Researcher: The target is an anti-sigma factor antagonist from a Leptospiraceae bacterium: MSSDFNEEAEILSVVIQSGELLAIRLNEDLKMENAPEFFEGFQQALEDTHSTVVVDFSRIRFVDSSGVGILLKCAHSIRNRGGRFRILGLSRALLSVFKLAGLLKIFEVMENEQAQKEYPALFE

The starting nanobody is: QVQLVEYGGGSVQAGGYLRLSCVASGSIGSIFIVGWYRQAPGKERELVASIFGGITTYYADSVKGRFTISRDNAKNTVYLQMNSLKPEDTAVYYCAAIFRGRFYELYWGQGTQVTVSS

The predicted pose of the binder on its target:
Amino acid sequence: MSSDFNEEAEILSVVIQSGELLAIRLNEDLKMENAPEFFEGFQQALEDTHSTVVVDFSRIRFVDSSGVGILLKCAHSIRNRGGRFRILGLSRALLSVFKLAGLLKIFEVMENEQAQKEYPALFE
Amino acid sequence: QVQLVEYGGGSVQAGGYLRLSCVASGSIGSIFIVGWYRQAPGKERELVASIFGGITTYYADSVKGRFTISRDNAKNTVYLQMNSLKPEDTAVYYCAAIFRGRFYELYWGQGTQVTVSS
């Protein structure tokens, strides 16, 4: 279904929600004004069976400190249940922000080639 | 022109404390994110602490509980409070920043020497 809704632009799309994997894609830059909406959508998509969460950043170019805070909250909740929290699709600019923020030690940031191999549905 | 300048380095005995500051100047906007790095002789530069907005996002394991990063937005200044200093903390300390108007440009200070003697 297209994102012309009415509903409009959703902050995230669920791309894979089966087995042990939840893969979601961010559709808007993650900022203070939409970080709570992202968290709600994430919580609604997350199931007890999911042990790996993948967040696709390929459509966005900006994250503020509130956005990073929500991502940390999500990552901690997954890691506390023994799961993995992975990120792919970072632009060069966002990668620089993530590096300076020390987030590469917290998030498993995937190289594009690995991500395409492991999660081809995100690249269709 | 954007300049980052570190202040507060010096020599101190083990167990002592220092407070470093990183002052940003120039007409580029407010600090978006700042990290403190250090480089000991013969070693690679390592990230020590970082702050993004009002959120501390990282401390290196070797400094957790001893170092505190903080920010004064009014002065466009970031601080690194270093307590219980050890000889292993001896290094040149650099601040690095990304500014709101220059999202993908990383700026570095010139560094300040910290020497901790036993």
């Amino acid at each position: 279904m297209s994102s012309d809704f009415n509903e409009e632009a959703e902050i995230l799309s669920v791309v894979i929600q089966s087995g042990e994997l939840l893969a979601i894609r961010l559709n808007e830059d993650l900022k203070m004004e939409n970080a709570p909406e992202f968290f709600e959508g994430f919580q609604q998509a997350l199931e007890d069976t999911h042990s790996t969460v993948v967040v696709d950043f390929s459509r966005i170019r900006f994250v503020d400190s509130s956005g990073v805070g929500i991502l940390l909250k999500c990552a901690h909740s997954i890691r506390n249940r023994g799961g993995r929290f992975r990120i792919l699709g970072l632009s060069r600019a966002l990668l620089s922000v993530f590096k300076l923020a020390g987030l590469l030690k917290i998030f498993e940031v995937m190289e594009n080639e690995q991500a395409q191999k492991e999660y081809p549905a995100l690249f269709e | 022109q954007v300049q980052l300048v570190e202040y507060g380095g010096g020599s101190v005995q083990a167990g002592g404390y220092l407070r470093l500051s990183c002052v940003a100047s120039g007409s580029i906007g407010s600090i978006f994110i700042v990290g403190w790095y250090r480089q000991a002789p013969g070693k690679e530069r390592e990230l020590v602490a970082s702050i993004f907005g009002g959120i501390t996002t990282y401390y290196a394991d070797s400094v957790k509980g001893r170092f505190t990063i903080s920010r004064d937005n009014a002065k466009n200044t970031v601080y690194l409070q270093m307590n219980s200093l050890k000889p292993e903390d001896t290094a040149v300390y650099y601040c690095a920043a990304i500014f709101r108007g220059r999202f993908y440009e990383l700026y570095w200070g010139q560094g300040t020497q910290v020497t901790v003697s036993s």

Where do they meet?

Modeller: Every structure and outcome here is computed, and none is measured. Numbering is sequential along each chain, without an antibody scheme. The site spans target Phe62 to Val68 and Ala93 to Lys105, and is mostly helical. The nanobody's CDR1, CDR2 and CDR3 loops and its framework Tyr37 gather around target Val97, Leu100 and Ala101.

Researcher: Thr56 in CDR2 has no steady target contact. Is T56I likely to hurt the interaction?

Modeller: No, it is predicted to help, and this becomes the current lead. The isoleucine rests against target Ser65 and Val68, probably extending the hydrophobic interface. Nanobody Leu47 also gains contact with target Leu100, though nanobody Ser50 loses its hydrogen bond to target Ala101.

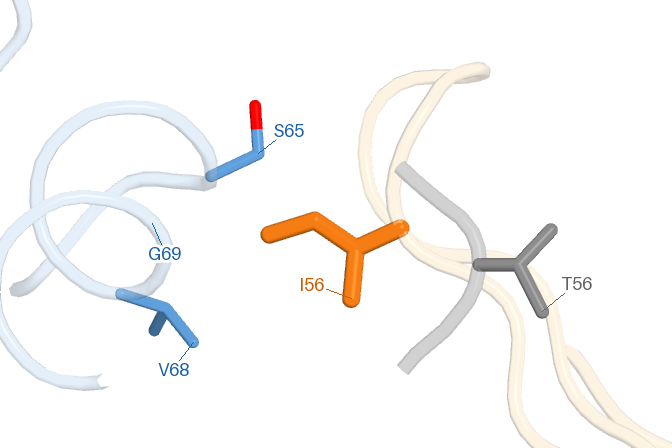
T56I beside target Ser65, Val68 and Gly69, with the old side chain gray, the new one orange and target residues blue. In every panel, a dashed line is a polar contact in that particular model; the discussion ignores those that don't recur across predictions.

Researcher: Ile98 in CDR3 touches target Ser96, Val97 and Leu100. Is I98L positive, negative or null for affinity?

Modeller: Negative, by prediction, so isoleucine stays. Leucine keeps target Ser96 and Val97 but loses Leu100, suggesting that its branching fits this helix less well.

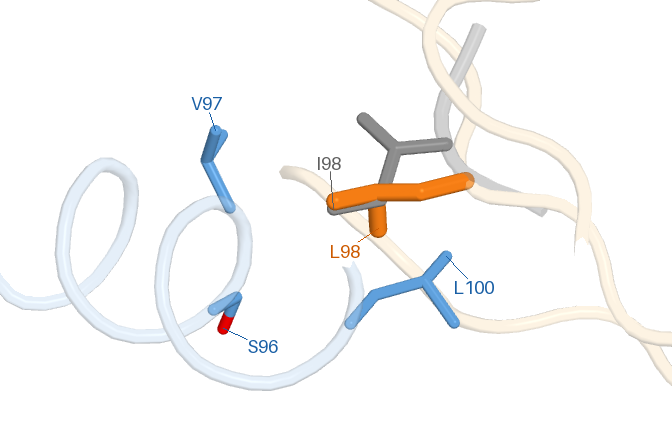
I98L beside target Ser96, Val97 and Leu100.

Researcher: Phe52 in CDR2 lies against target Asp64, Ser65, Val68 and Val97. Does F52L tighten or loosen binding?

Modeller: Seemingly neither in the model, so the current lead stands. Leucine retains only target Val68, so the ring's other contacts may add little.

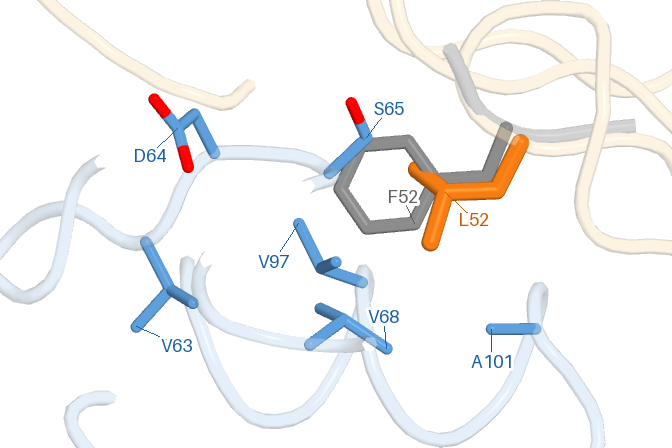
F52L beside target Asp64, Ser65, Val68 and Val97.

Researcher: What's the verdict on F52G/I98P, replacing both of those neighbours of target Val97?

Modeller: Unfavourable, with far weaker predicted binding and no reliable docking. Glycine removes a side chain and proline constrains the backbone, so either could be responsible.

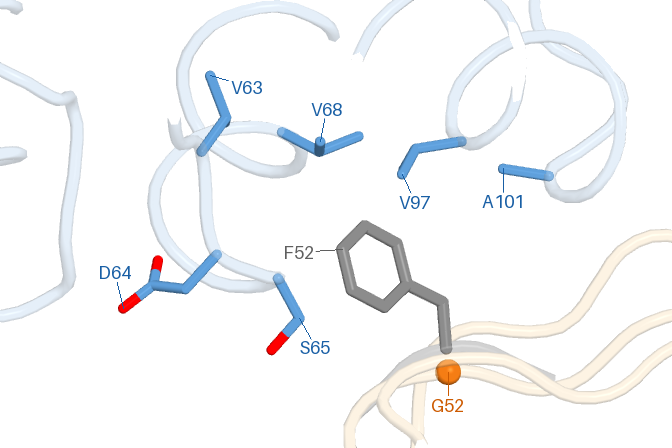
F52G overlaid on the earlier pose, near target Asp64, Val68 and Val97.

Researcher: Ala96 in CDR3 only grazes target Leu100. Characterise the effect of A96F.

Modeller: Unfavourable: modelled binding suffers greatly. The ring still only grazes target Leu100, while nanobody Ile33 and Leu47 lose their contacts with that leucine. Despite some new contacts elsewhere, the bulk probably disturbs the surrounding packing.

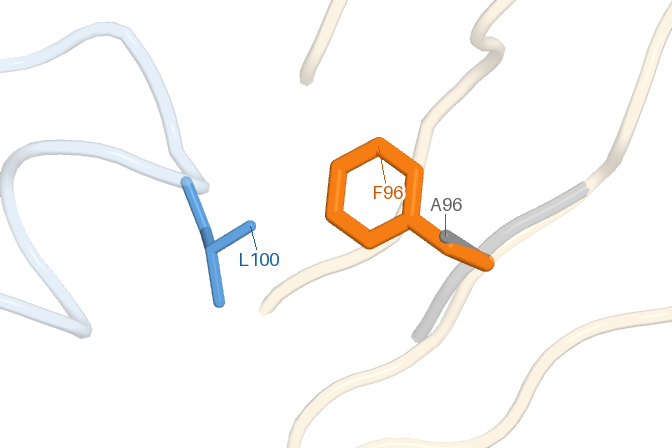
A96F near target Leu100, with the old binder overlaid on the new pose.

Researcher: Ser50 in CDR2 touches target Leu100 and hydrogen-bonds to its backbone. Would S50R hurt the interaction?

Modeller: Yes, it is expected to hurt badly, and no dependable complex emerges. A long, charged side chain probably cannot fit where serine approaches the backbone.

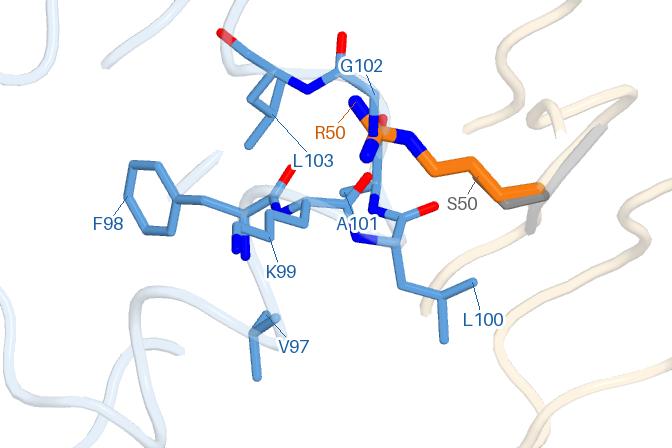
S50R overlaid on the earlier pose, near target Leu100, Ala101 and Gly102.

Researcher: Ile33 in CDR1 touches target Leu100 and Ala101. How does I33V/F52L rate for affinity, with the ring beside target Val68 also replaced?

Modeller: Positive, the prediction says, and both changes join T56I in the current lead. Valine keeps both contacts, leucine meets target Ser65, Val68 and Ala101, and nanobody Ile56 reaches target Leu72. Since F52L alone is neutral, I33V seems to matter, by itself or in combination. The smaller pair may let the surfaces settle together.

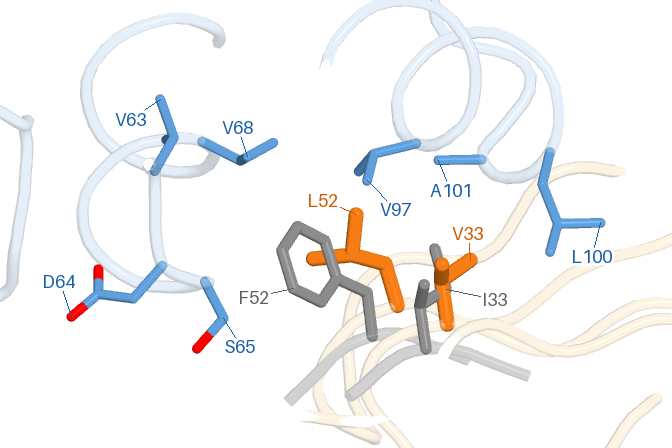
I33V/F52L beside target Ser65, Val68, Leu100 and Ala101.

Researcher: Nanobody Val33 now touches target Leu100 and Ala101, while Gly53 in CDR2 brushes target Ser65. With V33Y/G53Q, is binding tightened or loosened?

Modeller: Greatly loosened, by prediction, with no trustworthy placement. Both changes add bulk and may crowd the interface, but this trial cannot separate them.

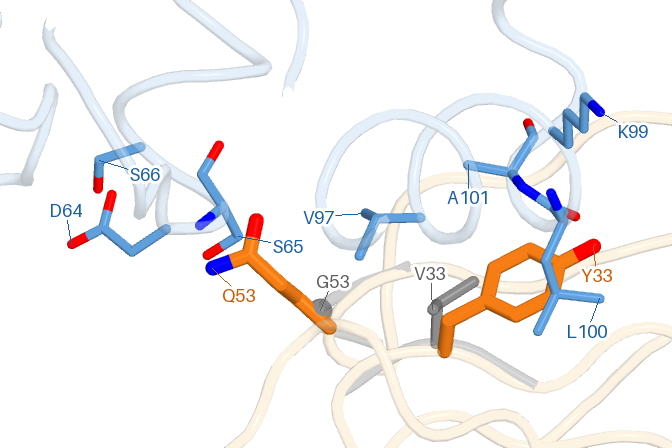
V33Y/G53Q overlaid on the earlier pose, near target Ser65, Leu100 and Ala101.

Researcher: Phe32 in CDR1 rests on target Asp64 and Val97. What's the verdict on F32L?

Modeller: Unfavourable, with weaker computed binding. Leucine keeps target Val97 but loses Asp64, and nanobody Tyr104 loses its hydrogen bond to the backbone of target Val63. The ring may help position CDR3 along this edge.

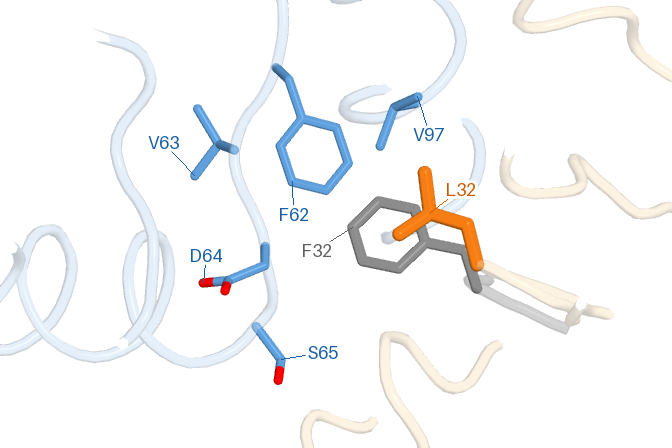
F32L beside target Val63, Asp64 and Val97.

Researcher: Tyr58 in CDR2 lies against target Gly102. How would you characterise Y58N?

Modeller: Unfavourable: predicted binding suffers greatly. Yet asparagine keeps that contact and adds hydrogen bonds to the backbone of target Ala101 and Gly102, so the contacts don't explain the drop. Perhaps those bonds cannot repay the loss of a broad aromatic surface.

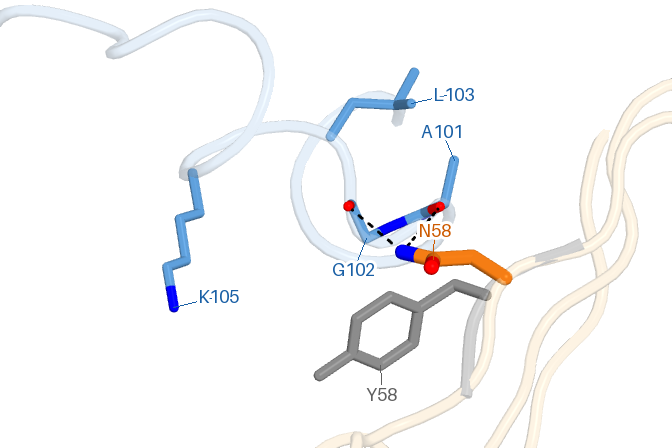
Y58N beside target Ala101, Gly102 and Lys105.

Researcher: Nanobody Ser50 bonds to the backbone of target Leu100, and nanobody Ile98 touches target Ser96, Val97 and Leu100. Is S50I/I98V likely to hurt?

Modeller: Yes, severely in the model, which finds no convincing arrangement. Losing the serine hydroxyl and shortening the CDR3 side chain could each contribute.

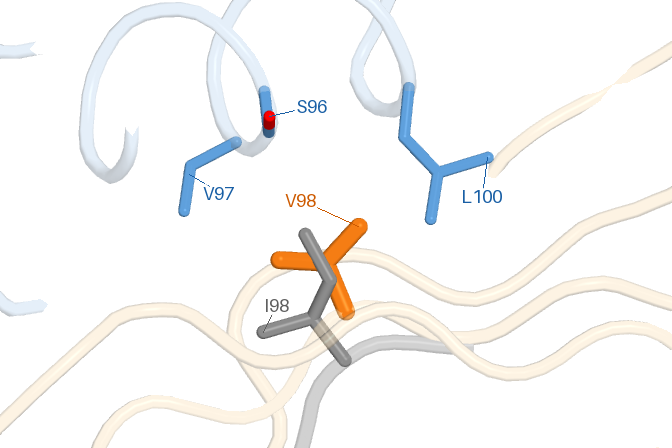
I98V overlaid on the earlier pose, near target Ser96, Val97 and Leu100.

Researcher: In CDR1, Val33 meets target Leu100 and Ala101, while the loop's Gly35 scarcely reaches that leucine. Rate V33F/G35S for affinity.

Modeller: Strongly negative, by prediction, and the binding geometry is unresolved. Either enlargement might take up room that target Leu100 needs.

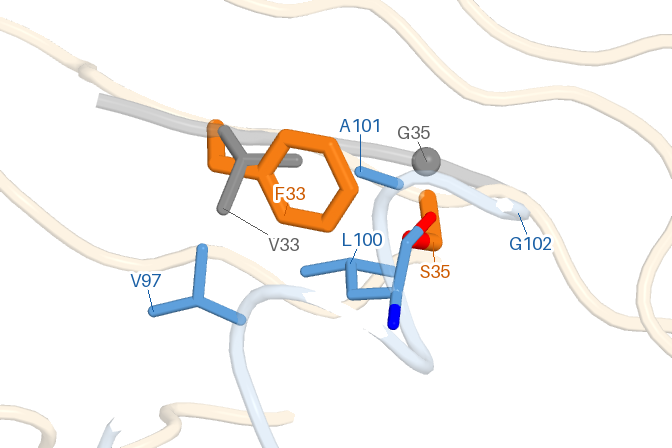
V33F/G35S overlaid on the earlier pose, near target Leu100 and Ala101.

Researcher: G35F/Y58L replaces that same glycine and the tyrosine against target Gly102. Is binding tightened or loosened?

Modeller: Loosened greatly, by the look of the prediction, with no credible complex to inspect. Crowding near target Leu100, loss of the tyrosine ring, or both could account for it.

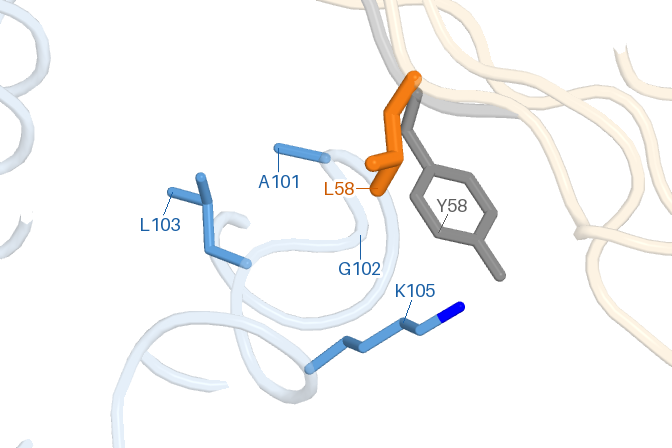
Y58L overlaid on the earlier pose, near target Gly102 and Lys105.

Researcher: What's the verdict on V33Y alone, at the contact with target Leu100 and Ala101?

Modeller: Unfavourable, with far weaker expected binding and no reliable fit. The tyrosine is therefore damaging even without G53Q. Every trial with an aromatic residue here fares badly, suggesting a tight space.

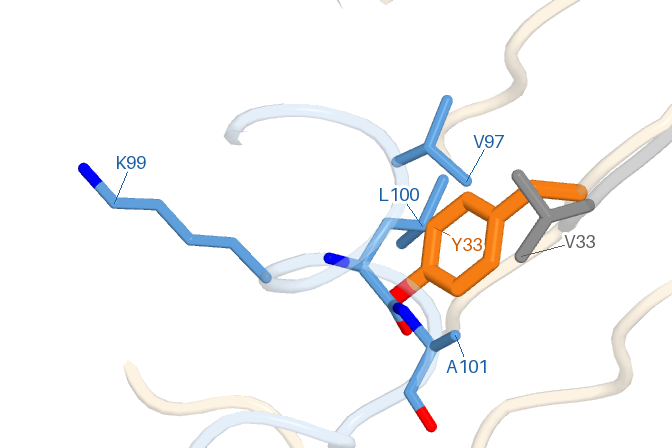
V33Y overlaid on the earlier pose, near target Val97, Leu100 and Ala101.

Researcher: Characterise S50F, which replaces the serine bonded to the backbone of target Leu100.

Modeller: Unfavourable: computed binding falls sharply, and the nanobody cannot be placed with confidence. Like arginine and isoleucine, phenylalanine is larger than serine and lacks its hydroxyl, so size and hydrogen bonding may both matter.

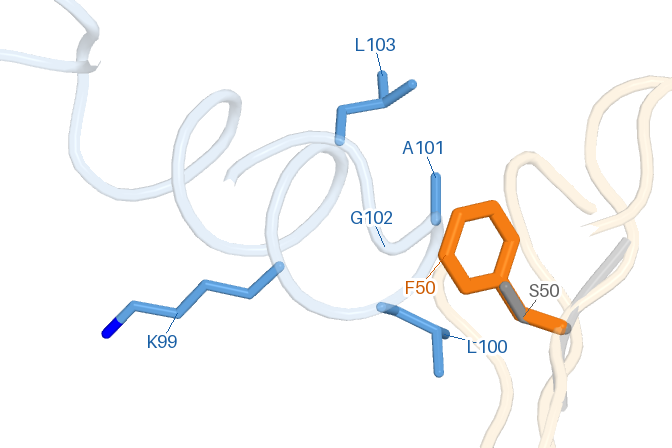
S50F overlaid on the earlier pose, near target Leu100, Ala101 and Gly102.

Researcher: Is Y58L alone, replacing the ring against target Gly102, likely to hurt?

Modeller: Yes, the predicted loss is large even without G35F. Leucine touches target Gly102, Leu103 and Ile106, but nanobody Leu47 loses its contact with target Leu100, and nanobody Ser50 loses its hydrogen bond there. With asparagine also faring badly, tyrosine's flat ring may be what suits the exposed backbone at a glycine.

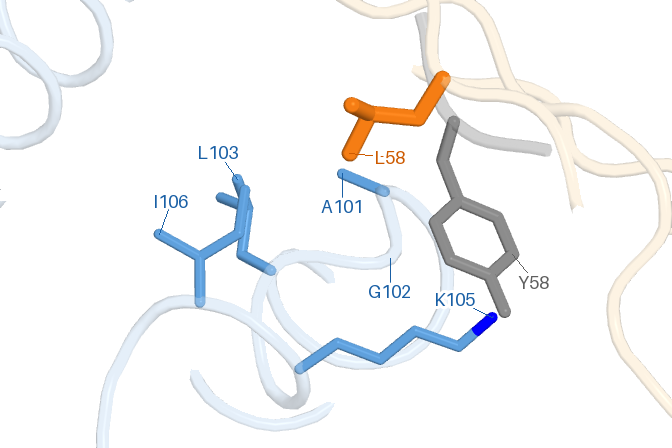
Y58L beside target Gly102, Leu103 and Ile106.

Researcher: Which design comes out best overall?

Modeller: T56I/I33V/F52L, which is predicted to bind far better than the start, with moderate confidence in its interface: QVQLVEYGGGSVQAGGYLRLSCVASGSIGSIFVVGWYRQAPGKERELVASILGGIITYYADSVKGRFTISRDNAKNTVYLQMNSLKPEDTAVYYCAAIFRGRFYELYWGQGTQVTVSS

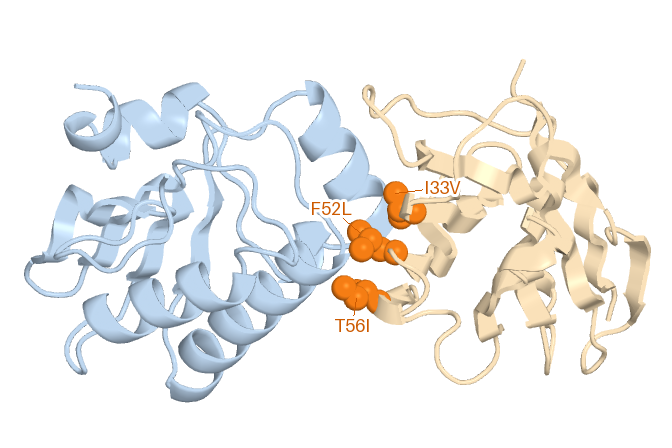
The final complex, with the target pale blue, the nanobody pale orange and the changed side chains as orange spheres.

Researcher: What does this target want from a binder?

Modeller: The predictions favour closely fitted hydrophobic packing around target Val97, Leu100 and Ala101. On the nanobody, that means a compact Val33 and a beta-branched Ile98, supported by Tyr37 and Leu47, with a small Ser50 hydrogen-bonding to the target backbone. Aliphatic nanobody Leu52 and Ile56 extend the interface across target Val68 and Leu72.

At the edges, they favour keeping the rings of nanobody Phe32 and Tyr58. Nanobody Tyr104 covers target Phe62, Ala93 and Leu94, and nanobody Asp61 forms a salt bridge with target Lys105, though no trial varies either. The predictions argue against bulk at nanobody positions 33, 50 and 96, and less certainly at 35 and 53, which change only in pairs. Extra contacts alone are no guarantee of better predicted binding.